# Reading a nanobody interface on a DUF2384 protein

The target is a DUF2384 domain-containing protein from Alphaproteobacteria, and the sequence used here may cover just one domain. The site spans two helical stretches, their neighboring loops and the tail of the chain.

Target sequence: MTETGLMVAEYALPEDDMVARAAALLGGPDVLDRDVRTRLGAHELLRAGLPVAALERVLSLTARDGPARLDEDEVLTRALGLSRRTYQRWKLRDGPVSADAGNRIWMLASLIAQAEDALGSRAAALEWFARPALALDGRTPLSLLETPAGQELVRQALIRIDQGVYT

Starting nanobody: QVQLVETGGGSVQAGDSLTLSCAASERISSFVNVGWYRQVPGKEREPVAALHIATGRTNYADSVEGRFTISRDNAKNTMYLRMSSLKPEDTAVYYCAALWLGPGRPLQRYWGQGTQVTVSS

The two are predicted to dock like this:
Amino acid sequence: MTETGLMVAEYALPEDDMVARAAALLGGPDVLDRDVRTRLGAHELLRAGLPVAALERVLSLTARDGPARLDEDEVLTRALGLSRRTYQRWKLRDGPVSADAGNRIWMLASLIAQAEDALGSRAAALEWFARPALALDGRTPLSLLETPAGQELVRQALIRIDQGVYT
Amino acid sequence: QVQLVETGGGSVQAGDSLTLSCAASERISSFVNVGWYRQVPGKEREPVAALHIATGRTNYADSVEGRFTISRDNAKNTMYLRMSSLKPEDTAVYYCAALWLGPGRPLQRYWGQGTQVTVSS
């Protein structure tokens, strides 16, 4: 047993696997022009501005064929706080989205990654976001993403699912 | 629909062991998590043990950690709670539970009807 294999890897692991998974959902280095694996890296990405391609990536992810898709207009308005018109304008300019939109896109990708882990698949995660949940007072998780308080309710629900205490 | 049937409850003395079984009507591999809860009359059900299916992670209530073990047998479609070093305060009705996202249904927990465990001093 060598001492070197133990210490460095263990201290480096606090980098959030969820951060890397959220970045991958937004298209990874090919879309983001950087390899985001840490919270500090995500902070710097968001300060620099997300490309509209990252928004398009997450929208296409949630709208995939099958029973688990989310409605694109609901994702835009409820989760991202965007009108269709604002989205179309950004596509035409091919410039970065606003800082507020970037933060919400990151929040959505992070929650999808967390839900995939808690529920075991992308399809299960998207279906959960779309369906009314008794644990959330009969609201859909998607509808709660409009506000930071609702986002926290969704995040806490996913933690409870992962820990086996969801009701 | 998911049906869960507990067996293995009974009366034992403090320090004894018991193993509870729970047979499921759906494949255990399709559940999000499975677990055991217990209820003392007049109190809310409380979680005892949980097993997250996709990752294999387990969680236990502080009061049972080190004494109880949750496990499963996918071939028999059955989950288990092995309880050792039982105490009188472990006396309760024990329920198995499964969290399942069924076709066209909301994510919800399904319950068995319960099995009594009684631990005498």

Residues are numbered sequentially along each chain, without an antibody numbering scheme. The target's site offers hydrophobic side chains (Leu119, Trp128, Ile161 and Tyr166), acidic ones (Asp117, Glu127 and Asp162) and accessible backbone.

Every structure here is modeled, and every verdict on binding is a prediction drawn from that modeled interface, with nothing measured. Each variant makes substitutions in the parent, meaning the best nanobody so far, and is compared with it.

## Backbone hydrogen bonds and the hydrophobic patch

N33L+H52F is predicted to be harmful. In the parent, Asn33 in CDR1 hydrogen-bonds to the backbone of target Ile161, and His52 in CDR2 to that of target Ala118. Neither leucine nor phenylalanine has a side chain that can make such a bond. That is a plausible cause, although the variant cannot be placed reliably on the target.

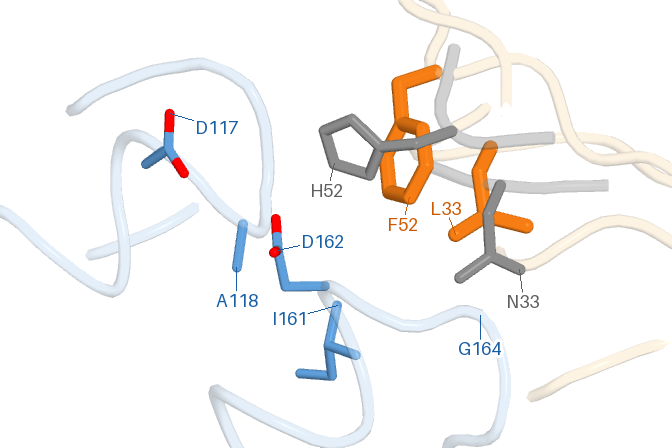
H52F and N33L are shown with old side chains in gray, new ones in orange, and target Asp117, Ala118, Ile161, Asp162 and Gly164 in blue. Here and below, any dashes link polar atoms that lie close in one sampled model; the discussion ignores those that don't recur across predictions.

L101Q+L107S, in CDR3, gives a far poorer predicted binder. The parent's Leu101 rests against target Ala124 and Glu127, while its Leu107 nestles among target Leu119, Trp128, Ile161 and Tyr166. No dependable bound arrangement emerges for the variant, but polar side chains are probably ill suited to covering this largely oily surface.

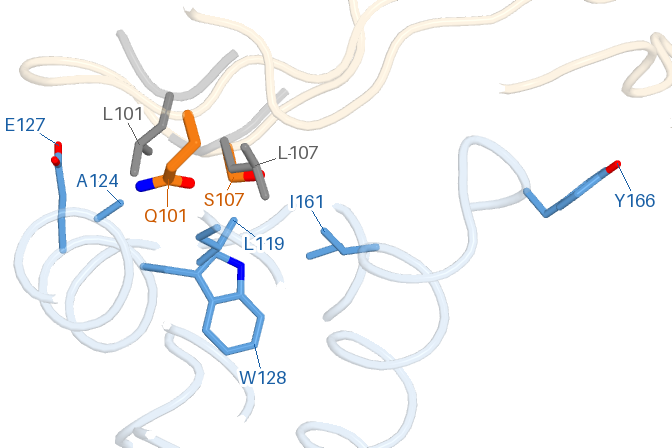
L107S and L101Q appear with target Leu119, Ala124, Glu127, Trp128, Ile161 and Tyr166.

L99V+R105D is predicted to be very harmful. The parent's Leu99 lies against target Ile161 and Tyr166, whereas its Arg105 has no lasting contact. Valine may be too short to reach those partners, and aspartate may be unwelcome near an acidic site. With the variant's position uncertain, both ideas remain open.

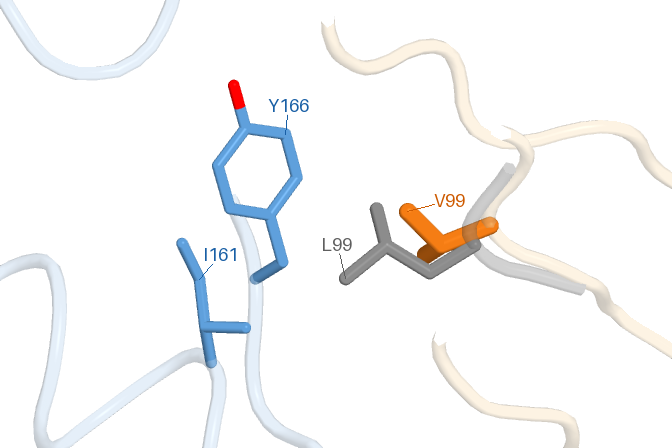
L99V is shown beside target Ile161 and Tyr166.

With L107E+R109A, the nanobody is a poorer predicted binder. Glutamate puts a charge where binder Leu107 meets the hydrophobic patch, and alanine removes the arginine that hydrogen-bonds to the backbone of target Tyr166. Burying a charge is usually costly, though the model is too unsure to show the new contacts. The starting design remains the parent.

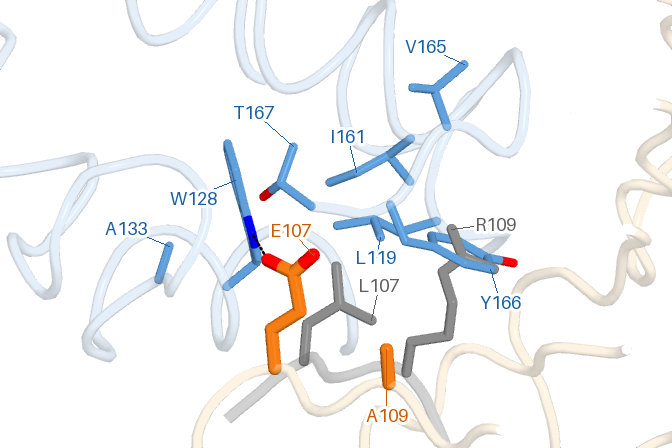
L107E and R109A are drawn with target residues including Leu119, Trp128, Ile161 and Tyr166.

## The aspartate pair, the tryptophan and the tail

T55K+L101F is a far better predicted binder and becomes the parent. In CDR2, Thr55 only grazes target Asp117, but Lys55 forms salt bridges with target Asp117 and Asp162 and also touches target Ala12. In CDR3, Phe101 keeps leucine's contacts with target Ala124 and Glu127 and adds Trp128.

Other contacts adjust. Binder Arg57 gives up its salt bridge to target Asp117 and bonds to the backbone of Asp162, a residue that binder His52 now touches too. Binder Leu107 loses contact with target Leu119. A positive charge between two acids makes chemical sense, as does an aromatic ring beside tryptophan, but their contributions cannot be separated here.

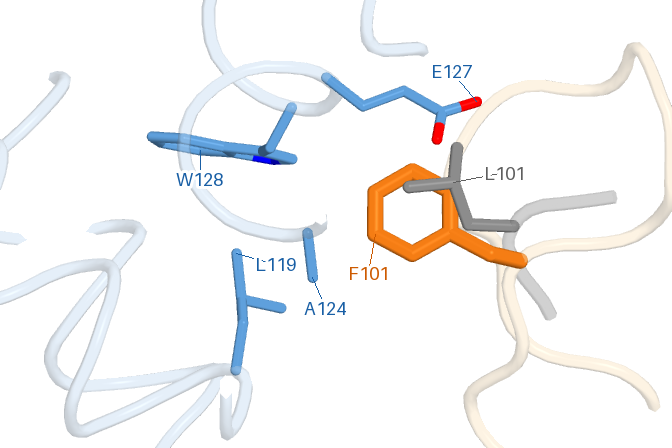
L101F is shown with target Leu119, Ala124, Glu127 and Trp128.

K55T+R109S is predicted to be harmful. Restoring threonine removes the lysine's salt bridges. The parent's Arg109 hydrogen-bonds to the backbone of target Gly164 and Tyr166, whereas Ser109 bonds to that of Val165. The nanobody shifts, its Arg57 regaining target Asp117 and its Leu107 losing target Tyr166. This fits a useful role for Lys55 without isolating it.

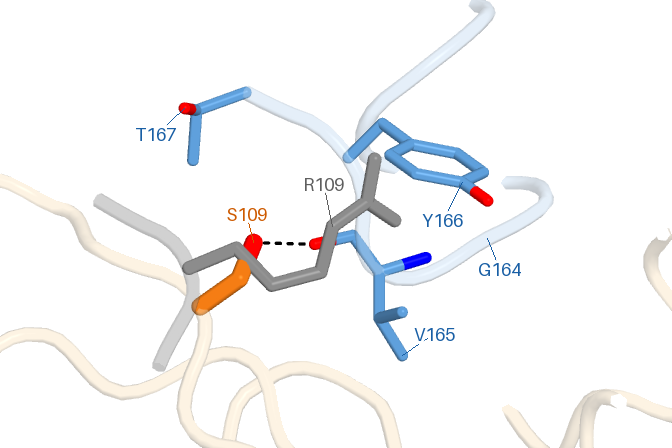
R109S appears beside target Gly164, Val165, Tyr166 and Thr167.

Pairing H52F+R109I yields a poorer predicted binder. Phe52 lacks histidine's bond to the backbone of target Ala118 and leans on target Asp162 and Gln163. Ile109 swaps arginine's backbone bonds for simple contact with target Tyr166. The nanobody repositions, so that its Asn33 and Tyr37 engage that tyrosine while its Leu107 leaves target Ile161 and Tyr166. The new contacts apparently do not repay the losses.

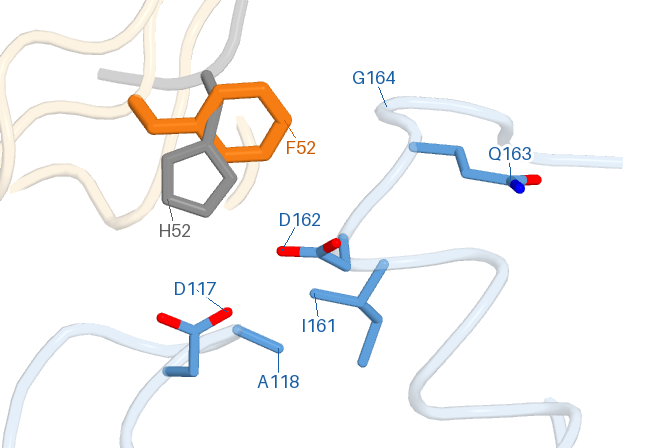
H52F is drawn with target Asp117, Ala118 and Ile161 through Gly164.

## CDR contacts around the hydrophobic patch

The prediction for A54Q+L107G is that it is harmful. In CDR2, Gln54 settles against target Gly120, which alanine only brushes. Gly107, however, has no side chain to hold target Trp128, Ile161 and Tyr166, and binder Leu99 and Arg109 lose their links to that tyrosine as well. Uncovering the patch probably outweighs the added contact at its edge.

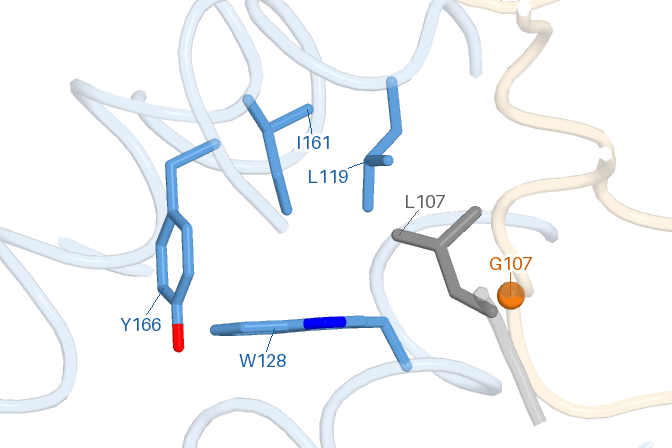
L107G is shown with target Leu119, Trp128, Ile161 and Tyr166.

V32E+H52N is a far poorer predicted binder. In the parent, Val32 in CDR1 sits against target Leu119, and His52 reaches both target Ala118 and Asp162. The variant has no trustworthy placement. Glutamate may be a bad neighbor for leucine, and asparagine, although polar, may not reproduce histidine's reach and shape.

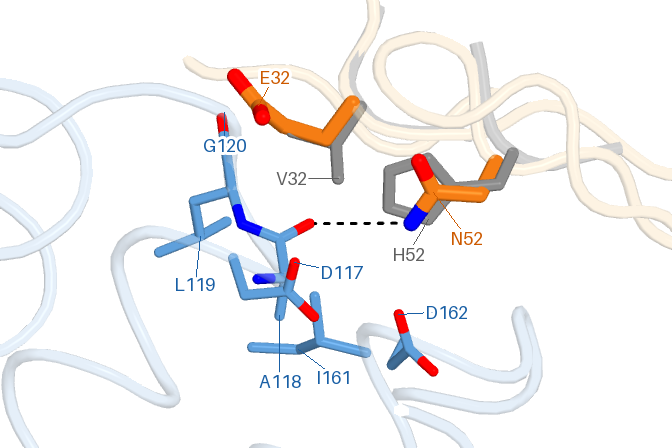
H52N and V32E appear with target residues including Ala118, Leu119 and Asp162.

In CDR3, L99P+P106L is predicted to be strongly harmful. Pro99 keeps contact with target Tyr166 but loses Ile161. The parent's Pro106 skims target Arg131 and Pro132, and Leu106 finds no stable partner. Target Tyr166 also loses binder Leu107, while gaining packing from binder Arg109. Adding one proline and removing another may distort the loop that presents these side chains.

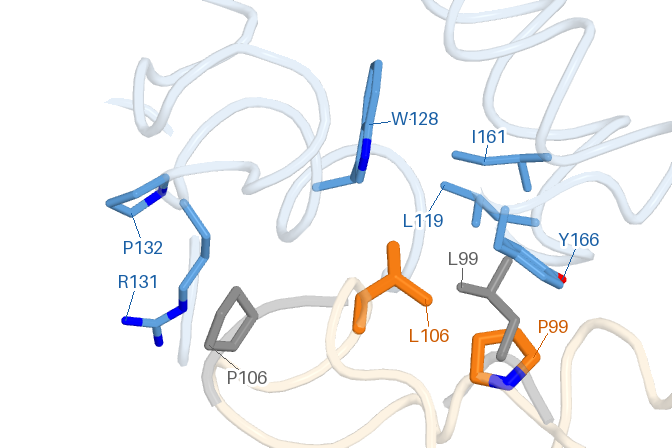
L99P and P106L are drawn with target residues including Arg131, Pro132, Ile161 and Tyr166.

## The rim of CDR3 and the CDR2 loop

R105S+R109M is predicted to be helpful, and both substitutions pass into the parent. Ser105, like the arginine before it, makes only glancing contact with target Arg131. Met109 gives up the backbone bonds to target Gly164 and Tyr166 and scarcely reaches the tyrosine, while binder Leu107 recovers target Leu119. That restored packing may help, but the contacts do not fully explain the gain. Evidently the design can do without Arg109's hydrogen bonds.

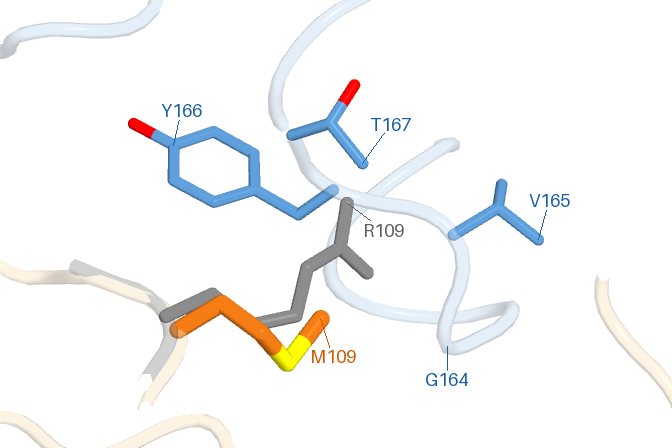
R109M is shown beside target Gly164, Val165, Tyr166 and Thr167.

H52F+W100G makes a poorer predicted binder. Phe52 lies along target Asp162, Gln163 and Gly164, without histidine's bond to Ala118. The nanobody moves, costing its Asn33 the bond to target Ile161 and contact with Gly164, and its Leu107 the contact with target Leu119. New contacts form with target Gly120 and Arg131. Neither residue at binder position 100 holds the target, though glycine could loosen CDR3.

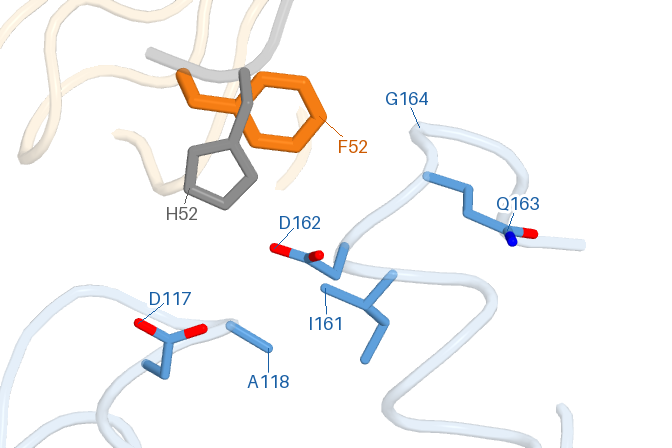
H52F appears with target residues including Ala118, Asp162, Gln163 and Gly164.

H52F+P103E is predicted to be very harmful. Phe52 again trades the bond to target Ala118 for contact along Asp162 to Gly164. Binder Ala54 gains target Gly120, but binder Asn33 and Leu107 slip away from target Gly164 and Leu119, respectively. Binder position 103 has no persistent contact before or after. The missing hydrogen bond is a recurring suspect, though the contacts do not explain why this drop is so large.

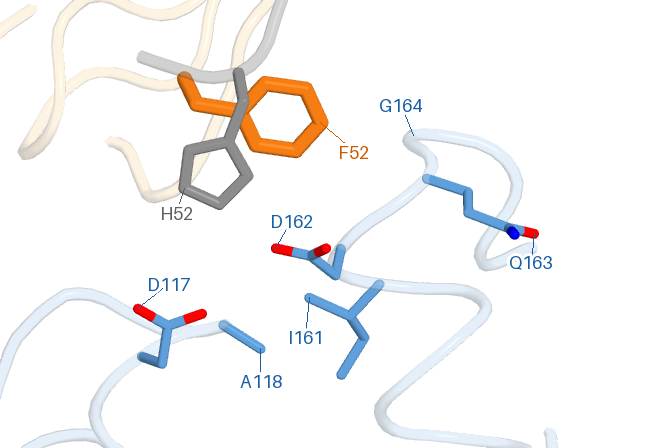
H52F is shown among target Asp117, Ala118 and Ile161 through Gly164.

G56D+P103E gives a better predicted binder, which becomes the parent. Neither position has a stable contact with the target before or after, so the contacts offer no explanation. Loop shape or longer-range electrostatics might be involved. Since P103E also appears in this improved variant, H52F looks the likelier culprit in the preceding one.

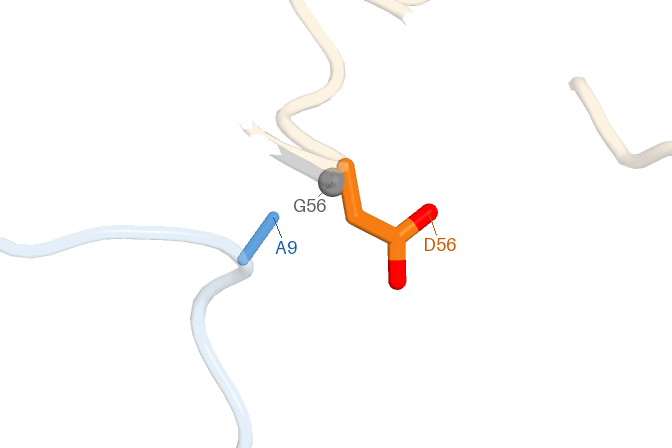
G56D is drawn with target Ala9.

## The CDR3 leucines

L99W+L107M is a far poorer predicted binder. Trp99 touches target Ile161 and Tyr166 as leucine does, but Met107 retains only target Trp128, losing Leu119, Ile161 and Tyr166. Binder Phe101 also parts from target Trp128, and framework Pro47 from target Val165. Both replacements are hydrophobic, so shape seems to matter: tryptophan may crowd its neighbors, or methionine may fill the space less well than branched leucine.

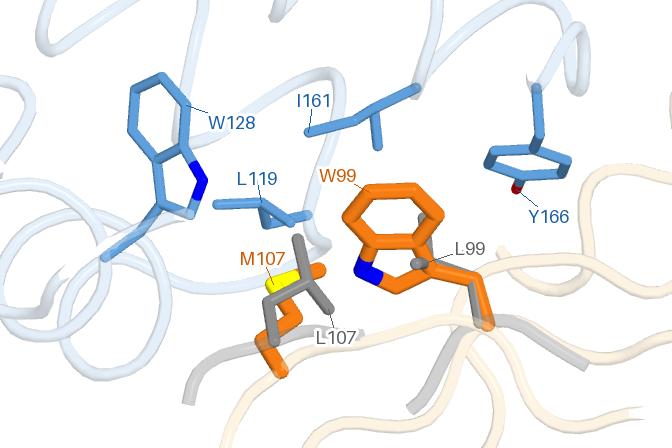
L107M and L99W appear with target Leu119, Trp128, Ile161 and Tyr166.

## The whole interface

The best design overall carries T55K+G56D+L101F+P103E+R105S+R109M and is a far better predicted binder than the starting nanobody, with a confidently modeled interface.

Final sequence: QVQLVETGGGSVQAGDSLTLSCAASERISSFVNVGWYRQVPGKEREPVAALHIAKDRTNYADSVEGRFTISRDNAKNTMYLRMSSLKPEDTAVYYCAALWFGEGSPLQMYWGQGTQVTVSS

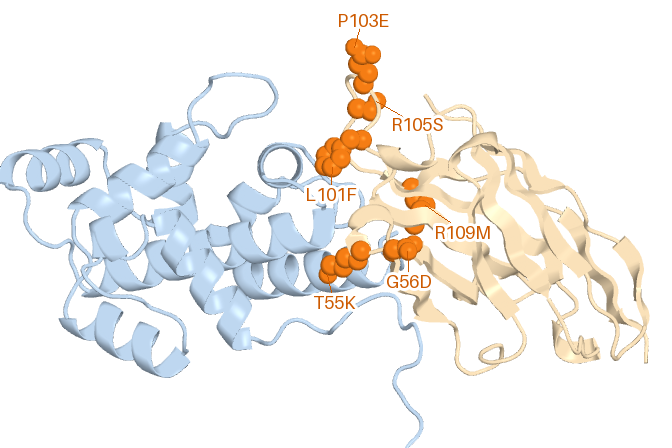
The final complex shows the target in pale blue and the nanobody in pale orange, with side chains that differ from the start as orange spheres.

The predictions favor a closely fitted hydrophobic center. Binder Leu99 and Leu107 cover target Ile161 and Tyr166, with Leu107 also reaching target Leu119 and Trp128. Binder Val32 adds cover on that leucine, and the aromatic ring of binder Phe101 on that tryptophan.

Around this center they favor polar side chains. Binder Lys55 offers positive charge to target Asp117 and Asp162, joined at Asp162 by binder Arg57. Binder Asn33, Tyr37, His52 and Asn59 hydrogen-bond to the target backbone at Ile161, Gly164, Ala118 and Gln163, respectively, although Tyr37, Arg57 and Asn59 are never varied. Binder positions 56, 103, 105 and 109 make little contact in the best design and accept some changes.

Because substitutions always come in pairs, lessons about single positions are inferences. With that caution, the predictions argue against replacing binder His52 with phenylalanine or asparagine, putting polar or charged side chains at binder positions 32, 101 or 107, and changing the size or shape of the leucines at 99 and 107.